A tyrosine, set on a short strand among glutamates and histidine-bearing loops, marks one face of the ferredoxin subunit of bifunctional 3-phenylpropionate/cinnamic acid dioxygenase from Pseudomonadota. This subunit is the target of an 80-residue helical minibinder.

Target: MTDETLGPGWERAAALDDVPEGEVAGVQVGGQPVALYKVEGELYATHDICSHEHAHLSEGYLDGCEIECPLHQARFDIRTGQAMCKPATGPVAVYPVRIVGQDIFINLTPAA

Starting binder: SLGLSPEELVRREYLPSLRPVRYVLRRLAAEPAKRQAYAAEMAAAHREVAREQPGLSEARLRKLTQRRANRFAVEVLGVQ

The predicted pose of the binder on its target:
């Protein structure tokens, strides 16, 4: 199930049940590390790598819609990717998400 | 009696697959006193989190324990 079903850029990321409520999960999608979040039944997706390429946001601590990097305590808004406080220095990429059946799809292609 | 070795920390189920603890241990590879301090902080954090929030799943207890220990590693032990 790839881009032919949903159009260009859409790829299957995970099963819906792989991401429990209130948790974050790390996956590989199209060769990219991606963090998936479920908050109050809504799904979000960001790039998984924090500022130093050694920390994965999916191994961090989700509080509401804020994800804290597990190593450097940087915090990001999972809805926008914006850094909330030091030591975060820039946004993380955010990807559109759709649920199709029991599968989560994300779009890795930036909007035109 | 010699304290926790790096291998013991990896085996303590604080680490079943999470990279942050392994990363800290690798950054402290040449710092045995700091590795021991990190292990001690992990054990202390485990007890404190379990006491403060006694309903946590094992996975959440492990993540919160690691959060405290890794903050200590960064702020006190100088891990970058």

Plausible as they may look, all structures and binding effects here are computed, and none is measured. Each variant carries substitutions in the binder and is compared with the incumbent, the best design so far. The first incumbent is the starting binder, which has no reliable placement on the target, so its residues have no assignable contacts.

## Position 59

A59K puts a long, positively charged side chain in place of an alanine in the binder's helix 4. What does this do to the complex?

The predicted effect is neutral, and the incumbent stays. The variant's placement is just as uncertain, so no contacts explain the result.

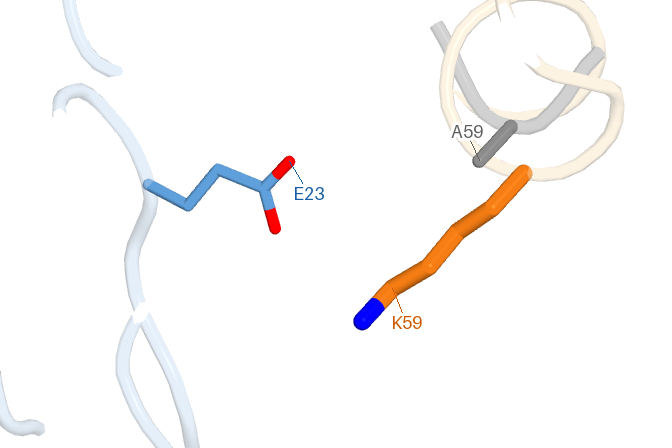
A59K near target E23, with the old side chain in gray, the new one in orange and the target's residues in blue. Here and below, any dashes link polar atoms that lie close in one sampled model; the text follows the consensus of the predictions, so the two can differ.

## Position 18

L18R trades a hydrophobic leucine for arginine in the loop before helix 2. How does the variant compare?

It is predicted to destabilize the complex and is dropped. This position may prefer a nonpolar side chain, but without a reliable pose that is conjecture.

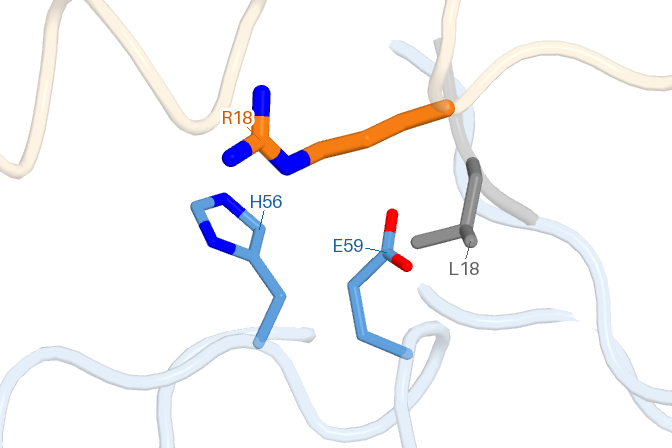
An overlay of L18R with target H56 and E59.

## Positions 19, 23 and 63

R19A and Y23R shift a positive charge along helix 2 and remove an aromatic ring, while K63R enlarges a basic side chain in helix 4. What is their combined effect?

The predicted effect is negative. The binder still finds no definite position, and none of the substitutions can be singled out.

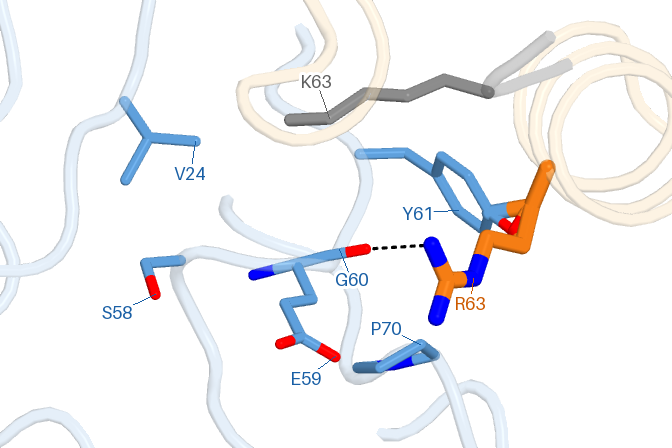
K63R with target V24, S58, E59, G60, Y61 and P70.

## Position 67

What happens when R67Q replaces an arginine in helix 4 with the neutral, polar glutamine?

The substitution is predicted to destabilize the complex. There are no dependable contacts to say why, but removing this charge is evidently not enough to help.

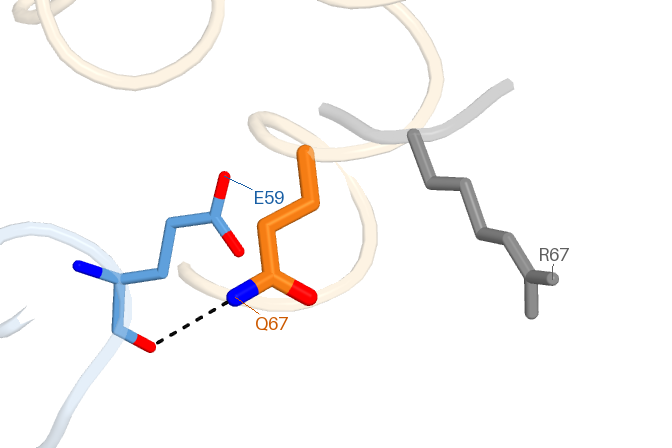
An overlay of R67Q with target E59.

## Positions 19, 66 and 67

R19Y brings an aromatic ring to helix 2, while Q66E and R67Q make helix 4 less positive. How does this combination fare?

Its predicted effect is negative, and the pose remains unresolved. R67Q is unfavorable alone, so the result says little about the other two substitutions.

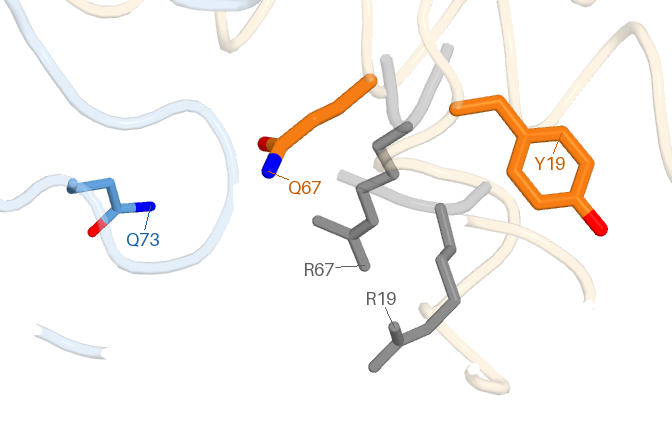
An overlay of R67Q and R19Y with target Q73.

## Positions 23, 63 and 66

Y23E and Q66E add acids to helices 2 and 4, and K63R accompanies them. What is expected?

This variant is predicted to destabilize the complex. Repulsion from the acidic target is conceivable, though no trustworthy pose supports the idea.

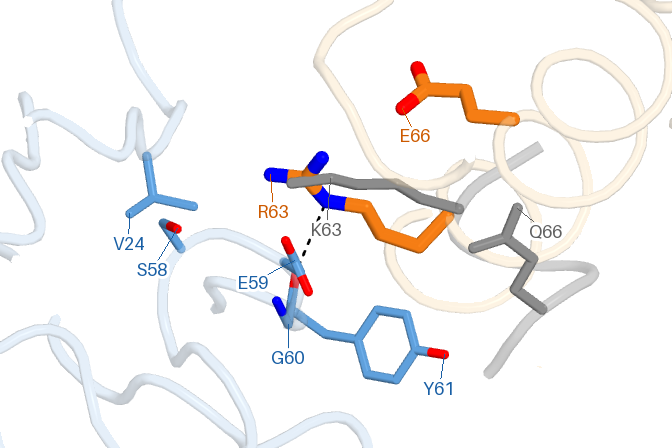
K63R and Q66E with target V24, S58, E59, G60 and Y61.

## Proline at 67

R67P exchanges the helix 4 arginine for a small, rigid ring. Which way does the prediction move?

The predicted effect is negative, again with no settled placement. Proline cannot donate a backbone hydrogen bond, so it may disturb the helix.

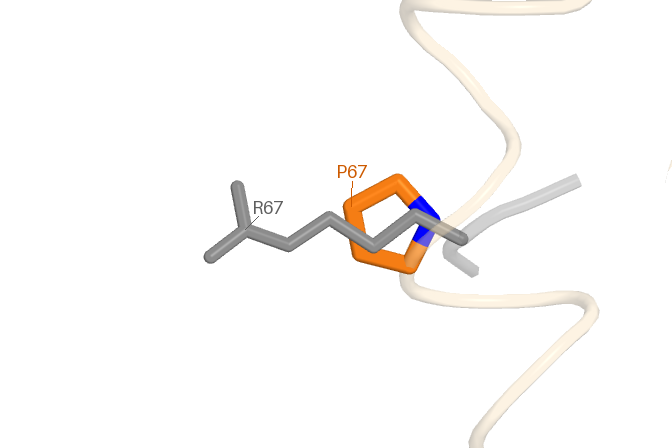
An overlay of R67P, with no target residue close enough to be drawn.

## Positions 20, 66 and 67

P20Y in helix 2, with Q66W and R67W in helix 4, introduces three large aromatic side chains. How does the complex respond?

Together they are predicted to destabilize it, and the starting binder remains the incumbent. The added bulk yields no definite interface from which to read a cause.

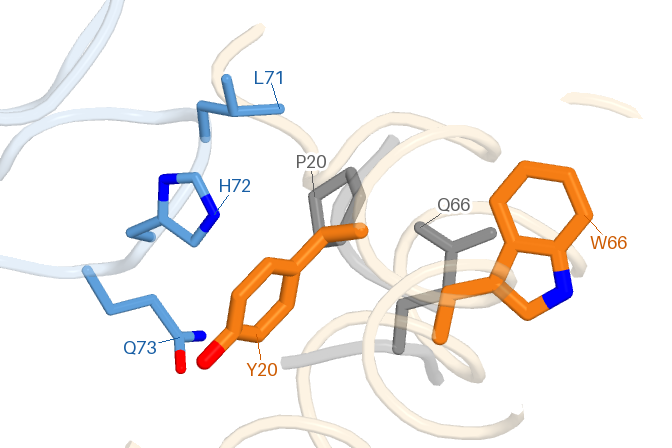
An overlay of P20Y and Q66W with target L71, H72 and Q73.

## Positions 60, 67 and 74

Along helix 4, R60K keeps a positive charge, R67S shortens a side chain, and V74R makes a hydrophobic position basic. What follows?

The predicted effect is strongly positive. This variant becomes the incumbent, and all three substitutions carry forward.

The binder now has a well-defined pose. Its K60 lies against target Y61 and hydrogen-bonds to the backbone of target L62. Its S67 hydrogen-bonds to target E68 and makes a backbone hydrogen bond with target Q73, which also bonds to binder R74. Polar anchors spaced along one helical face probably fix the helix in place, although their individual shares are unknown.

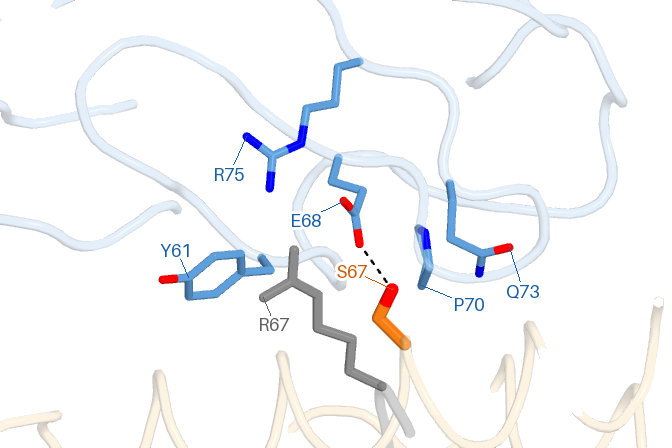
R67S with target Y61, E68, P70, Q73 and R75.

## Position 71

Binder R71, in helix 4, rests against target Q73. What does the shorter, uncharged side chain of R71Q do?

It is predicted to destabilize the complex severely and is rejected. The defined pose disappears. One packing contact hardly explains so large a loss, so arginine's reach or its charge near an acidic surface may also matter.

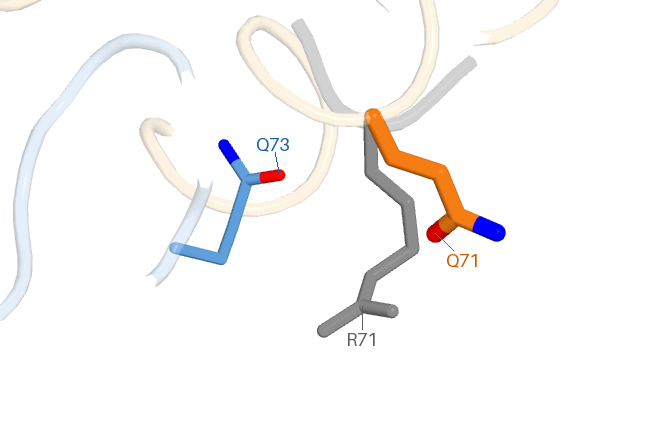
An overlay of R71Q with target Q73.

## Positions 19, 63 and 70

Binder R19 hydrogen-bonds to target H56 and forms a salt bridge with target E59. Binder K63 lies along target E59, G60 and Y61 and bonds to the backbone of target S58, while binder N70 bonds to the backbone of target P70. What comes of R19S, K63R and N70Y together?

The predicted effect is strongly negative, and the incumbent stands. No reliable pose survives. Serine cannot form the salt bridge, and the larger arginine and tyrosine may fit poorly against the target backbone, but these causes cannot be separated.

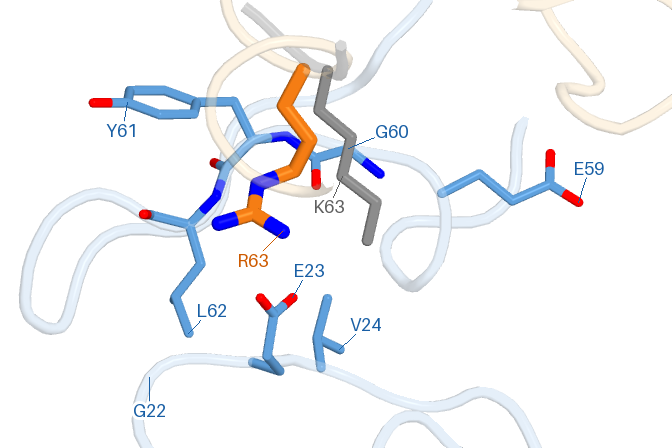
An overlay of K63R with target G22, E23, V24, E59, G60, Y61 and L62.

## Position 16

Binder P16, in helix 1, makes no lasting contact with the target. What does P16G, a change from the most rigid residue to the most flexible, bring?

The substitution is predicted to stabilize the complex and joins the incumbent. Glycine makes no lasting contact either, so contacts do not explain the gain. A freer backbone may let the following loop and helix 2 settle more easily.

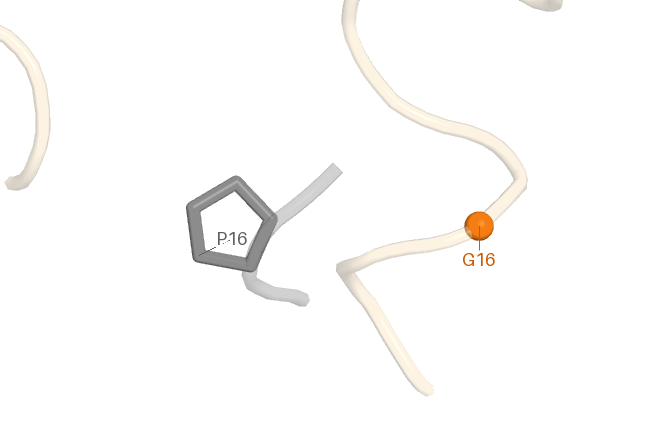
An overlay of P16G, with no target residue near enough to be drawn.

## Phenylalanine at 18

Binder L18, in that loop, has no persistent partner on the target. How does the aromatic ring of L18F compare?

The predicted effect is positive, and this variant takes over as incumbent.

Binder F18 rests against target E59, and the neighboring binder R19 gains a backbone hydrogen bond with the same glutamate, while binder P20 loses touch with it. Binder R74 switches its hydrogen bond from the backbone of target H72 to that of L71. The broad ring probably covers the glutamate's carbon chain better than leucine does. Length alone seems insufficient, given the result for arginine in the starting binder.

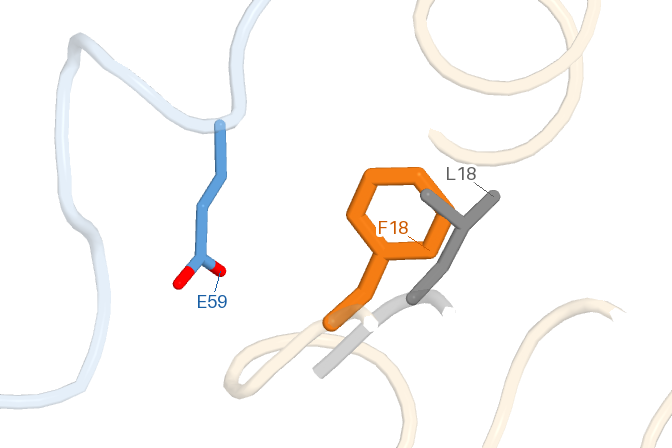
L18F with target E59.

## Leucine at 67

Binder S67 holds hydrogen bonds with target E68 and Q73. What happens when S67L makes it larger and hydrophobic?

The complex is predicted to be greatly destabilized, so serine stays. Leucine touches target E68, but both hydrogen bonds are gone, and binder K63 loses its contact with target Y61. The position seems to need a small polar side chain that lets the helix sit close. That also fits the earlier results for glutamine, proline and the tryptophan-containing variant.

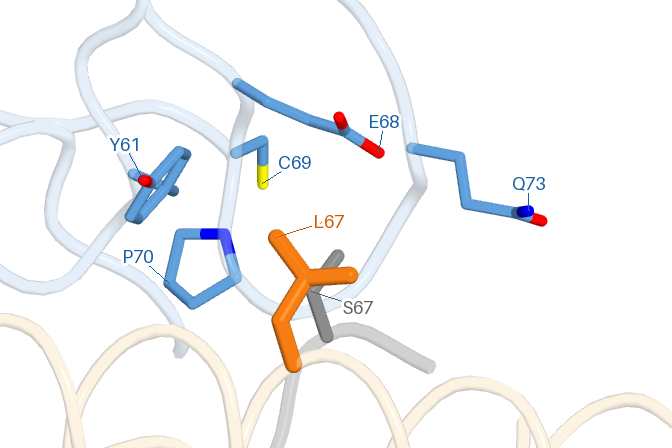
S67L with target Y61, E68, C69, P70 and Q73.

## Positions 64, 66 and 74

Binder L64 leans on target Y61, and binder Q66 hydrogen-bonds to the backbone of target E59. Binder R74 lies against target H72 and bonds to target Q73 and the L71 backbone. How do L64A, Q66R and R74V fare together?

Their predicted effect is strongly negative, and the variant is discarded. Its placement becomes uncertain. Alanine offers less surface to the tyrosine, and valine has no side-chain hydrogen-bond donors, but any of the three substitutions could be responsible.

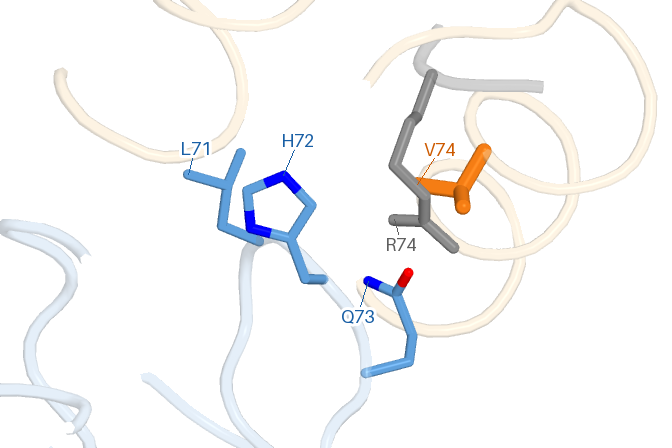
R74V with target L71, H72 and Q73.

## Positions 18, 56 and 74

Binder F18 covers target E59, binder L56 grazes target Y61 from a loop, and binder R74 engages target L71, H72 and Q73. What is the result of F18I, L56A and R74P?

They are predicted to destabilize the complex sharply, and the incumbent is kept. The pose is again lost. The ring and the arginine's hydrogen bonds go at once, and proline may distort helix 4. Both variants that remove R74 fare badly, though neither isolates it.

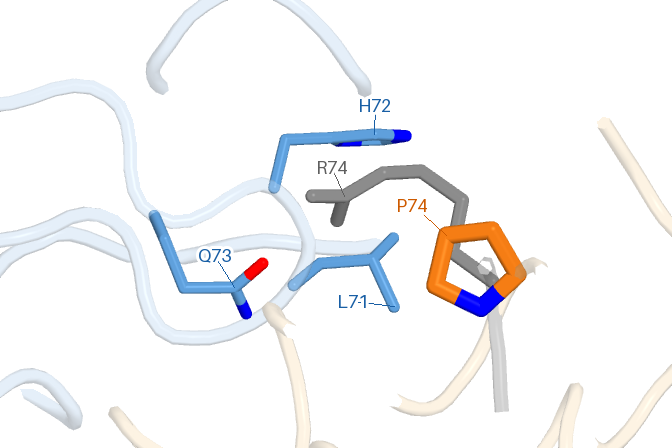
An overlay of R74P with target L71, H72 and Q73.

## Position 24

Binder V24, in helix 2, only brushes target L71. What does the extra carbon of V24I do?

The predicted effect is negligible, and valine stays. Isoleucine makes fuller contact with target L71, but this extra hydrophobic contact apparently adds little.

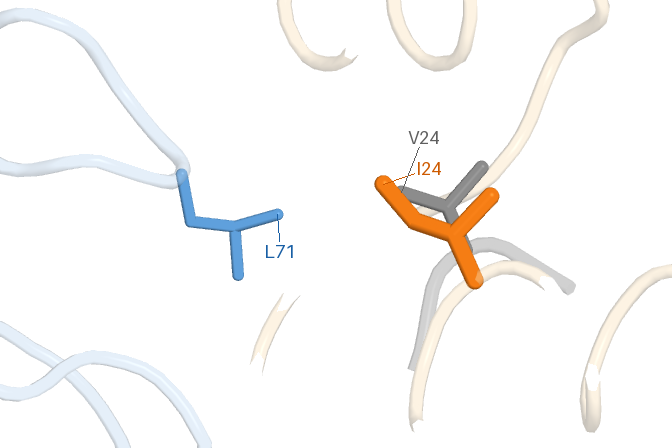
V24I with target L71.

## What the target wants

The best design carries P16G, L18F, R60K, R67S and V74R. It is predicted to form a far more stable complex than the starting binder, with a well-defined interface.

Final binder: SLGLSPEELVRREYLGSFRPVRYVLRRLAAEPAKRQAYAAEMAAAHREVAREQPGLSEAKLRKLTQSRANRFAREVLGVQ

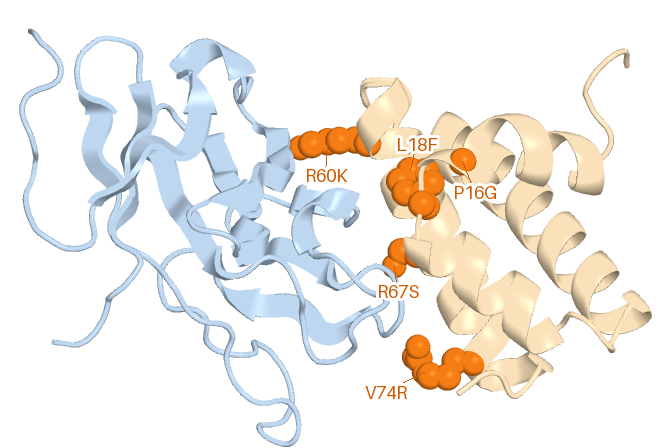
The whole final complex, with the target in pale blue, the binder in pale orange and the side chains that differ from the start as orange spheres.

The predictions favor a largely polar, basic face on helix 4. Binder K60, K63 and L64 gather around target Y61, with the lysines bonding to the target backbone at G22, L62 and S58. Binder Q66 and N70 bond to the backbone of target E59 and P70. Position 67 favors a small hydrogen-bonding side chain facing target E68, and arginines at 71 and 74 flank target Q73.

A second patch comes from helix 2 and the preceding loop. The predictions favor an aromatic ring at binder position 18, against target E59, and glycine at 16, away from the interface. Binder R19 forms a salt bridge with that glutamate, while binder P20 and Y23 cover target L71 and, respectively, P70 and H54.

Single substitutions support G16, F18, S67 and R71 most directly, and the other preferences rest on modelled contacts or combined changes. The predictions disfavor bulk or proline at 67, glutamine at 71, arginine at 18, and combinations that strip away the side chains of R19 or R74.